# Shaping a nanobody against an AsnC/Lrp ligand-binding domain

The target is the ligand-binding domain of an AsnC/Lrp transcription regulator from an unclassified member of the Nitrososphaerota. The site is a β-sheet face and its adjoining loops. The binder is a 123-residue nanobody.

Target sequence: MSKAFVLLNCDIGSHDTIIDELLTFKGVSYAHKTHGVYDIIVMLELSSQQELRIGIEKIRRMDALRSSLTLIVTKE

Starting nanobody: QVQLQESGGGLVQPGGSLRLSCAASGDTSNIFMVGWYRQAPGHQRELVAVKLRSGETFYTESVKGRFTISRDNARKMVYLQMNSLKPEDTAVYYCNALVEDLRYGSDYYDDYWGQGTQVTVSS

Computed backbone of the complex, before any changes:
Amino acid sequence: MSKAFVLLNCDIGSHDTIIDELLTFKGVSYAHKTHGVYDIIVMLELSSQQELRIGIEKIRRMDALRSSLTLIVTKE
Amino acid sequence: QVQLQESGGGLVQPGGSLRLSCAASGDTSNIFMVGWYRQAPGHQRELVAVKLRSGETFYTESVKGRFTISRDNARKMVYLQMNSLKPEDTAVYYCNALVEDLRYGSDYYDDYWGQGTQVTVSS
């Protein structure tokens, strides 16, 4: 499995809506609120690096995101 | 290169507490995220807790309020304090680190693992 974490900042009050939508995405294992510099952490697990990049791009196109940081895991 | 070595596992009664330790060595200056995973027999390895360099933490739902991840940068240690342990917490626990991989530019991280420490919760 190929794995990535995506850290998100979002508009005030949109956390629950964004998390609900994220949990419908293919390969999203976890989507949770965080405390600190970022508002949400998402974990993706998909069968290939190509599917992983598609999933990351789908997340990045979501409305109400102010910023994102992607952490692609290169070793298993 | 980063090396991780877990310790502190053992046998504990339900309701008990245990603190897992993870010693990091090697080139630890670029560790971005540390975490704990666990694997019970017949199950896939699952994420338990992560802590980012910037301080953010995440816990899987089944351990929230009972487990605390912490990091001592001076001693190069990562800890998992486990309170109110239940039989379903029985697993091998693995320490994990994501390290910035500067060879590929931004957004790429290398995954390092310890060898695991057994936690058994039984009456």
């Amino acid at each position: 499995m190929s794995k990535a974490f995506v850290l998100l900042n979002c508009d005030i009050g949109s956390h629950d809506t964004i998390i609900d939508e994220l949990l419908t995405f293919k390969g999203v294992s976890y989507a949770h609120k965080t405390h600190g510099v970022y508002d949400i952490i998402v974990m993706l697990e998909l069968s290939s690096q190509q599917e992983l990049r598609i999933g990351i791009e789908k997340i990045r196109r979501m409305d109400a995101l102010r910023s994102s940081l992607t952490l692609i895991v290169t070793k298993e | 290169q980063v090396q991780l070595q877990e310790s502190g596992g053992g046998l504990v009664q339900p309701g008990g507490s245990l603190r897992l330790s993870c010693a990091a060595s090697g080139d630890t200056s670029n560790i971005f995220m540390v975490g704990w995973y666990r694997q019970a027999p017949g199950h896939q390895r699952e994420l338990v807790a992560v802590k980012l360099r910037s301080g953010e933490t995440f816990y899987t739902e089944s351990v929230k309020g009972r487990f605390t991840i912490s990091r001592d940068n001076a001693r190069k240690m990562v800890y998992l304090q486990m309170n109110s342990l239940k039989p379903e917490d029985t697993a091998v626990y693995y320490c994990n680190a994501l390290v910035e991989d500067l060879r590929y530019g931004s957004d790429y991280y290398d995954d390092y693992w310890g060898q695991g420490t057994q936690v058994t919760v039984s009456s």

Numbering runs sequentially along each chain, with no antibody scheme. All structures and binding effects here are computed, not measured, and may be mistaken.

Initially, the binder's F32, M33 and L98 rest on a hydrophobic patch formed by target F5, L71 and V73. CDR2 reaches across to the target loop around V37, while CDR3 pairs backbone to backbone with target I72 and T74. Each step mutates the incumbent, the best design so far, and is compared with it.

## 1. Y109→I

The binder's Y109, in CDR3, packs against target L71 and makes backbone hydrogen bonds with I72 and T74. Carrying Y109→I, the binder is predicted to attach less firmly.

No reliable pose emerges. Isoleucine could make the same backbone bonds, so the tyrosine side chain probably helps seat this segment. The starting design stays.

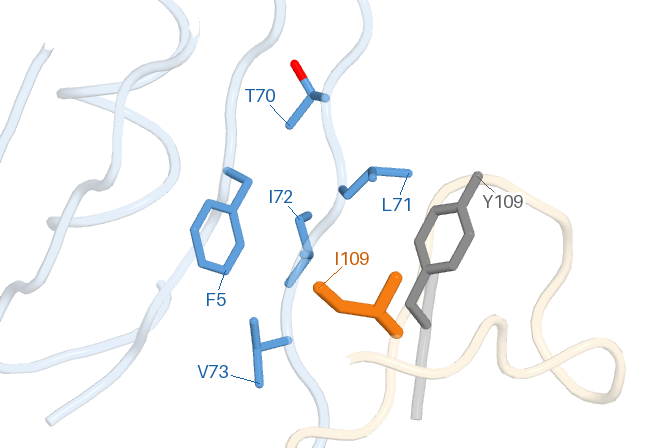
Y109→I beside target L71, I72 and V73, with the old side chain gray, the new one orange and target residues blue. Dashes in these pictures mark polar contacts in a single prediction; the discussion ignores those that don't recur across predictions.

## 2. L52→F and S54→G

In CDR2, L52 only grazes target L7, and S54 has no lasting contact. Predicted affinity stays about level with the incumbent's.

F52 reaches target L7, I41 and L71, G54 remains unengaged, and the binder's T57 gains a backbone bond with target H35. There seems to be room for a ring, but the added contacts bring no net benefit, and neither mutation is kept.

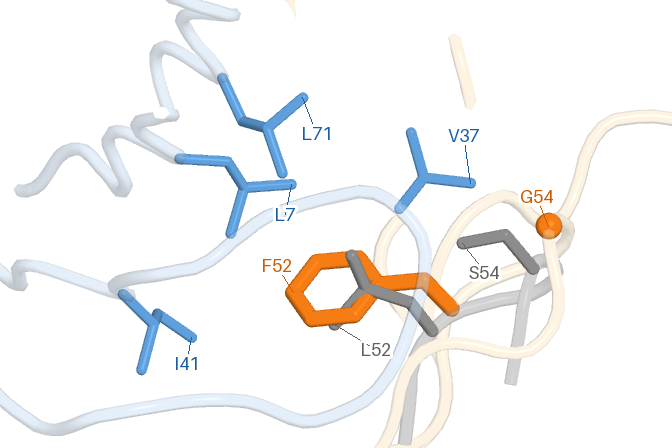
L52→F and S54→G near target L7, V37, I41 and L71.

## 3. Y109→R

Arginine replaces the CDR3 tyrosine that lies on target L71. This variant has lower computed affinity than the incumbent.

Again the binder finds no convincing pose. A flexible, charged side chain is plausibly a poor substitute for a flat ring against leucine. Y109 stays.

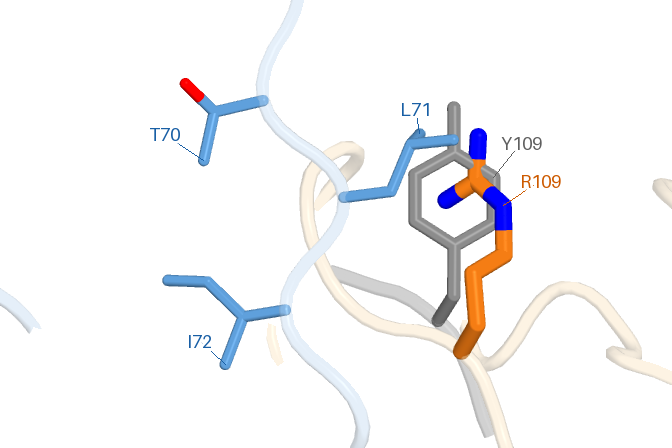
Y109→R beside target T70, L71 and I72.

## 4. L98→M

L98, in CDR3, sits against target F5 and V73. With the incumbent as baseline, L98→M leaves predicted affinity roughly unchanged.

Methionine holds on to target F5 and exchanges V73 for L71. This looks like an even trade within one hydrophobic patch, and leucine is retained.

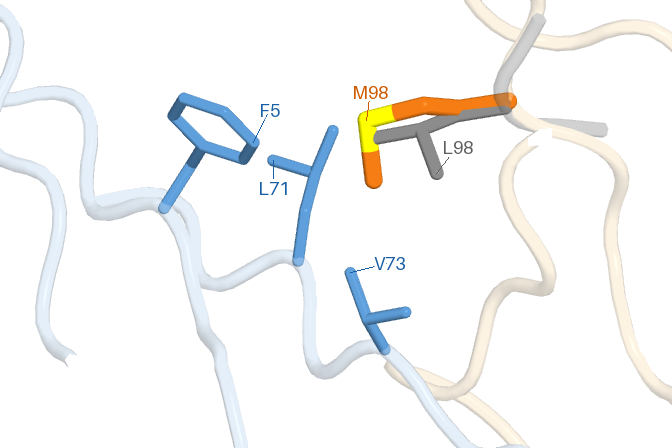
L98→M among target F5, L71 and V73.

## 5. E56→D, Y108→Q and D110→N

E56, in CDR2, touches target V37 and hydrogen-bonds to the backbone of V37 and Y38. In CDR3, Y108 lies on target I72 and T74, while D110 bonds to T74 and touches K75. With these three mutations, the binder is expected to hold more firmly.

D56 preserves both backbone bonds and adds contact with target G36. Q108 packs where the tyrosine did, and N110 keeps the T74 bond but leaves K75. The shorter acid may fit the loop more snugly, though credit cannot be divided. This becomes the incumbent.

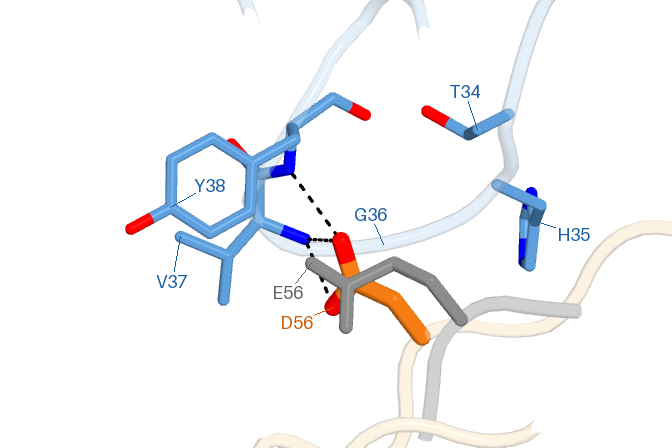
E56→D at the target loop containing G36, V37 and Y38.

## 6. F58→A and D101→N

F58, in CDR2, covers target Y30 and I41; D101, in CDR3, just brushes target T74. Predicted affinity falls below the incumbent's.

The binder adopts a different pose, with A58 against target L71 and N101 making no steady contact. Removing the ring with nothing to replace its interactions may let the binder slip, although the two mutations are not separated. Both are dropped.

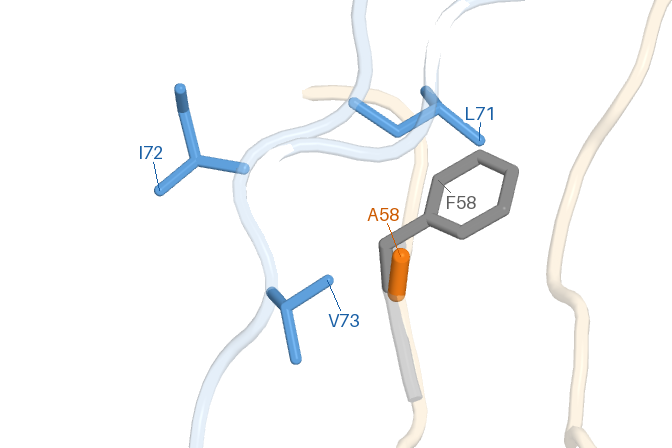
F58→A near target L71, I72 and V73, with the old binder laid onto the new pose.

## 7. F32→L

F32, in CDR1, packs against target L69 and L71. The leucine variant has far lower predicted affinity than the incumbent.

No dependable pose remains. Leucine is also hydrophobic, so the patch apparently needs the reach or flat face of the phenyl ring. F32 stays.

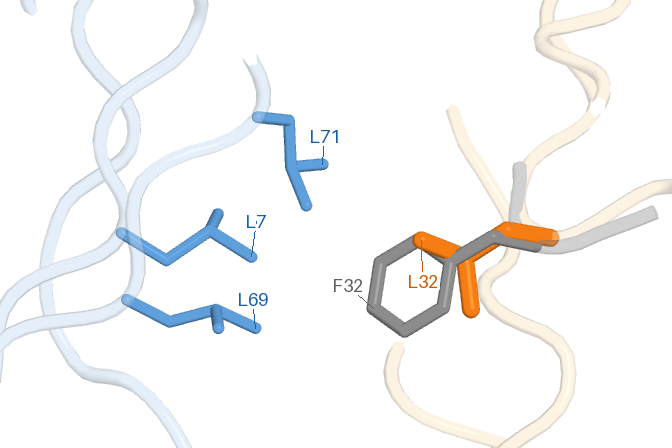
F32→L near target L7, L69 and L71.

## 8. L52→I

In the incumbent, CDR2's L52 rests on target L7. L52→I keeps computed affinity near that baseline.

Isoleucine maintains the contact. Elsewhere, the binder's F32, S54 and D56 pick up target L7, V37 and H35, respectively, without a clear benefit. Position 52 seems tolerant of hydrophobic shape, and the incumbent stands.

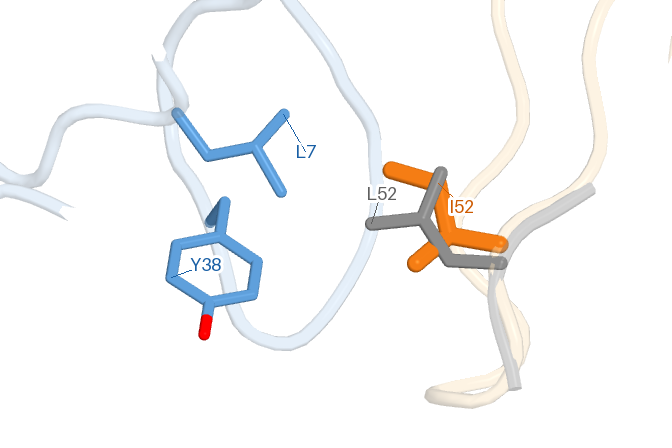
L52→I beside target L7 and Y38.

## 9. M33→E, D56→R and Y109→H

M33, in CDR1, touches target F5; D56 binds the backbone of target V37 and Y38; Y109 lies on target L71. So mutated, the binder is predicted to attach far less firmly.

It has no credible pose. An acid now occupies a hydrophobic contact, a hydrogen-bond acceptor becomes a donor, and the tyrosine gives way to a smaller polar ring. Any of these could contribute, and all are discarded.

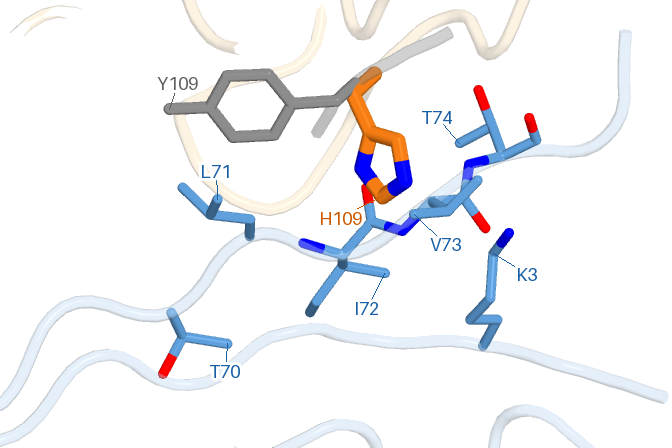
Y109→H near target L71, I72 and T74, with the variant laid onto the earlier design's pose.

## 10. T57→R, Y109→F and N110→V

T57, in CDR2, shares a backbone bond with target H35. Y109 packs on target L71 while pairing with I72 and T74, and N110 bonds to T74. Expected affinity is diminished relative to the incumbent.

F109 reproduces the tyrosine's contacts, but R57 only skims target T34 and H35, and V110 trades its hydrogen bond for contact with target E76. The two lost bonds may outweigh new packing by the binder's F32 and L98; the missing tyrosine hydroxyl could also matter. The set is dropped.

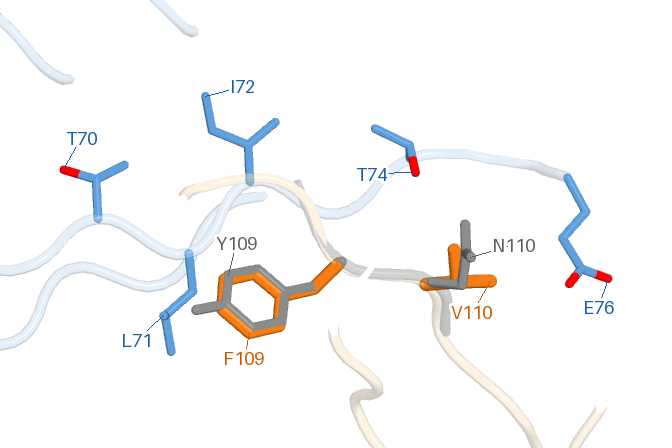
Y109→F and N110→V beside target L71, I72, T74 and E76.

## 11. D107→E and D111→E

In CDR3, D107 forms a salt bridge with target R53 and a backbone bond with I72. D111 bridges to target K3 and touches V73. The double variant has higher predicted affinity than the incumbent.

E107 keeps its backbone bond, switches its salt bridge to target R60 and adds packing on T70. E111 retains both contacts. Longer acids may reach the target's basic groups more comfortably, though neither is tested alone. Both carry forward.

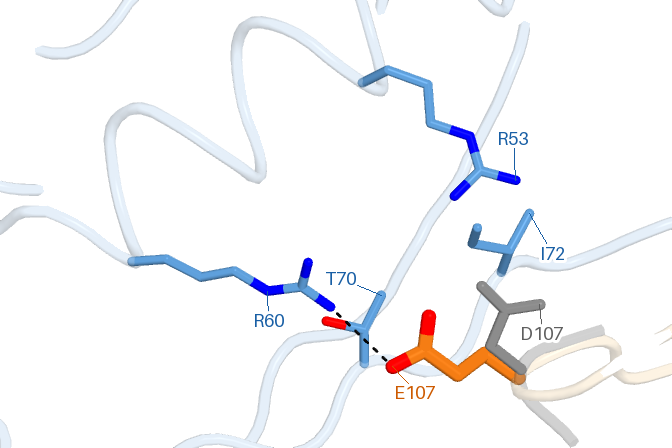
D107→E near target R53, R60, T70 and I72.

## 12. F32→K and Y109→I

F32 contacts target L69 and L71, and Y109 meets L71 from CDR3. Against the new incumbent, these mutations lower modelled affinity.

K32 touches only target L71. I109 keeps the backbone bonds and packs on target L71, I72 and V73, but the binder's L98 and E111 both lose V73. Isoleucine can therefore be accommodated here, yet the loss of two rings probably leaves the patch less well fitted. Neither mutation is kept.

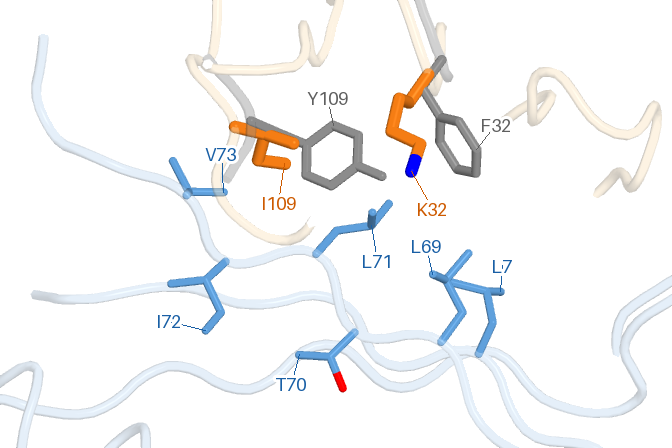
Y109→I and F32→K near target L69, L71, I72 and V73.

## 13. F58→S

In this incumbent, CDR2's F58 lies on target H32 and I41. Carrying F58→S, the binder is predicted to attach far more firmly.

S58 hydrogen-bonds to target Y30 and the K33 backbone, and packs on Y30 and T34. The binder's framework joins in: its Y37 bonds to target K3, and both Y37 and L47 reach target M43, although F32 gives up target L69.

A small side chain likely lets the surfaces close, while the hydroxyl supplies bonds that alanine could not in step 6. This becomes the incumbent.

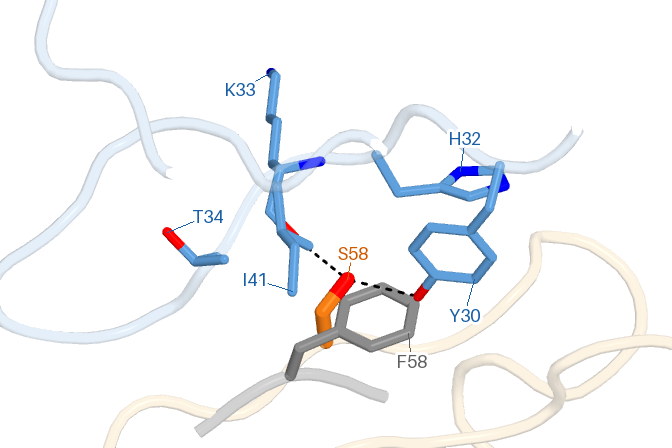
F58→S among target Y30, H32, K33, T34 and I41.

## 14. L52→S, S58→T and Y109→D

L52 now packs on target L7 and Y38, S58 bonds to target Y30 and K33, and Y109 covers target L71. Predicted affinity drops far below the incumbent's.

No trustworthy pose is found. Two hydrophobic contacts turn polar, and threonine's extra methyl might crowd position 58, but the combination cannot convict any one mutation. The incumbent stays.

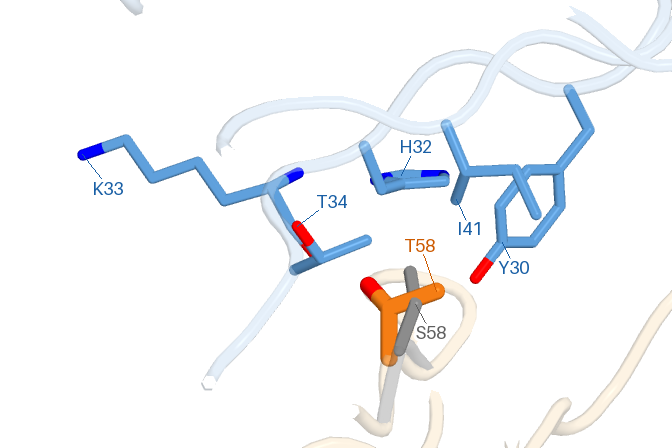
S58→T near target Y30, K33 and T34, with the variant laid onto the earlier design's pose.

## 15. F32→L, T57→N and L98→T

F32 rests on target L7 and L71, T57 pairs with the target H35 backbone, and L98 touches target F5 and V73. This variant's computed affinity is much lower than the incumbent's.

N57 preserves the backbone bond, but L32 makes no steady contact and T98 scarcely reaches target F5. The binder's S58 also loses target T34. Thinned hydrophobic packing is the likely cause, consistent with step 7. None is retained.

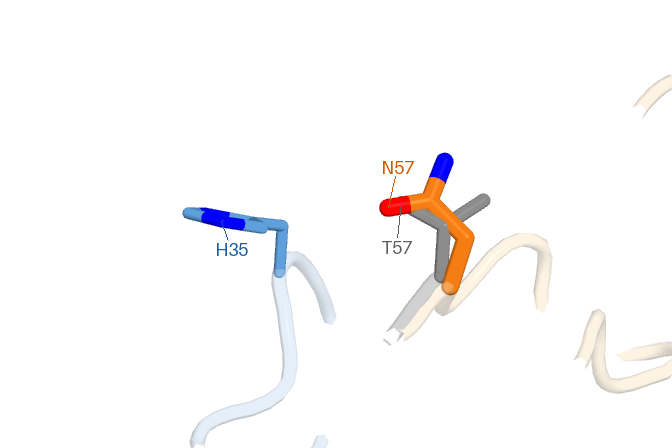
T57→N beside target H35.

## 16. F32→I and L98→F

These mutations move an aromatic ring from position 32, over target L7 and L71, to position 98, over target F5 and V73. Relative to the incumbent, they sharply lower predicted affinity.

I32 keeps only target L71, while F98 makes leucine's contacts. The binder's L47 and T60 gain target F5 and Y30, respectively, and the side-chain bond to target T74 passes from N110 to Q108. A ring at 98 apparently cannot compensate for losing one at 32, and may itself crowd the interface. Both are dropped.

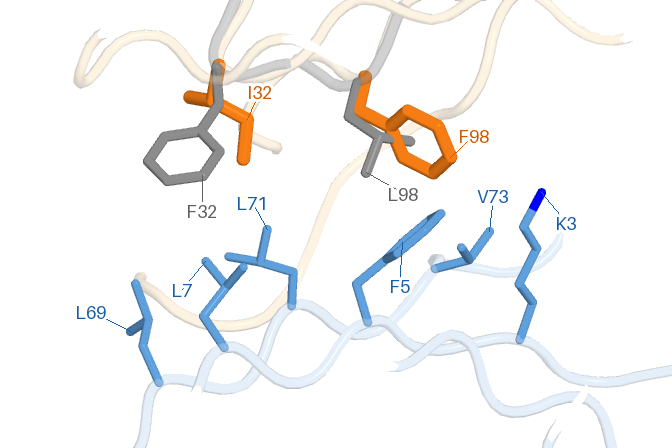
L98→F and F32→I near target F5, L7, L71 and V73.

## 17. D56→K

D56 nestles against target H35, G36 and V37, bonding to the backbone of V37 and Y38. With lysine here, the binder is expected to hold far less firmly.

K56 touches only target V37, and both bonds vanish. Other contacts shift: a few form, but the binder's F32, M33 and Y37 lose target L7, F5 and K3, respectively. The loop probably presents backbone NH groups, which suit a carboxylate but cannot pair with an ammonium group. D56 stays.

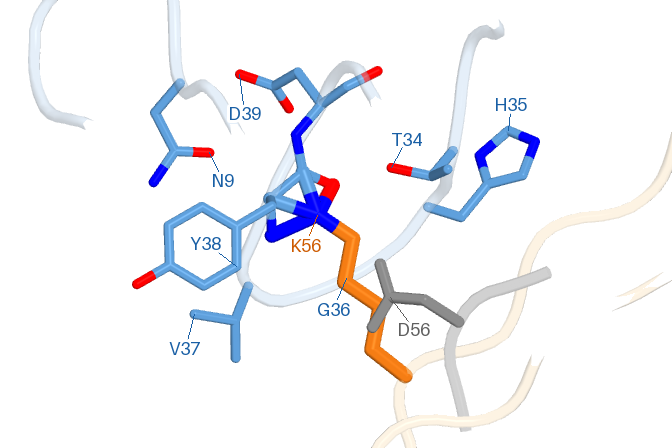
D56→K at the target loop containing H35, G36, V37 and Y38.

## What this target wants

The best design comes from step 13 and carries E56→D, F58→S, D107→E, Y108→Q, D110→N and D111→E. It has a confidently modelled interface and far higher predicted affinity than the start.

Final nanobody: QVQLQESGGGLVQPGGSLRLSCAASGDTSNIFMVGWYRQAPGHQRELVAVKLRSGDTSYTESVKGRFTISRDNARKMVYLQMNSLKPEDTAVYYCNALVEDLRYGSEQYNEYWGQGTQVTVSS

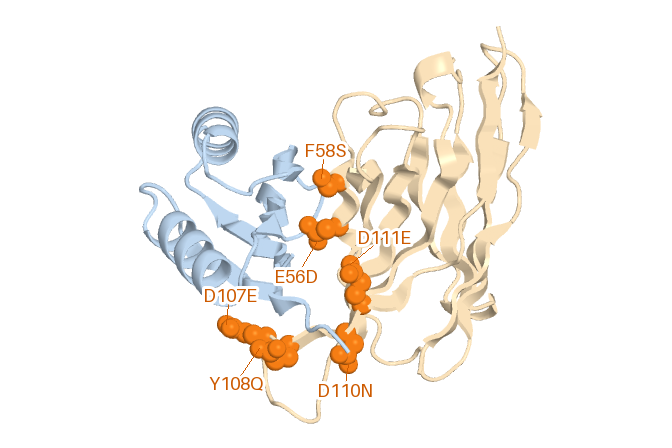
The final complex, with the target pale blue, the binder pale orange and side chains that differ from the start as orange spheres.

Over the hydrophobic patch of target F5, L7, L71 and V73, the predictions favor the binder's aromatic F32 and Y109, supported by M33, L52 and L98. Every variant replacing either ring fares worse, whereas isoleucine at 52 and methionine at 98 are tolerated.

In CDR2, they favor an acid at 56 for the backbone of target V37 and Y38, and a small hydroxyl-bearing serine at 58 for target Y30 and K33, with T57 pairing to target H35 between them. In CDR3, they favor preserved backbone pairing from 107 and 109 to target I72 and T74, a polar partner for T74 at 110, and glutamates at 107 and 111, the latter bridging to target K3.

The predictions argue against a positive charge at 56, a bulky ring at 58, and shrinking or charging the side chains that cover the hydrophobic patch.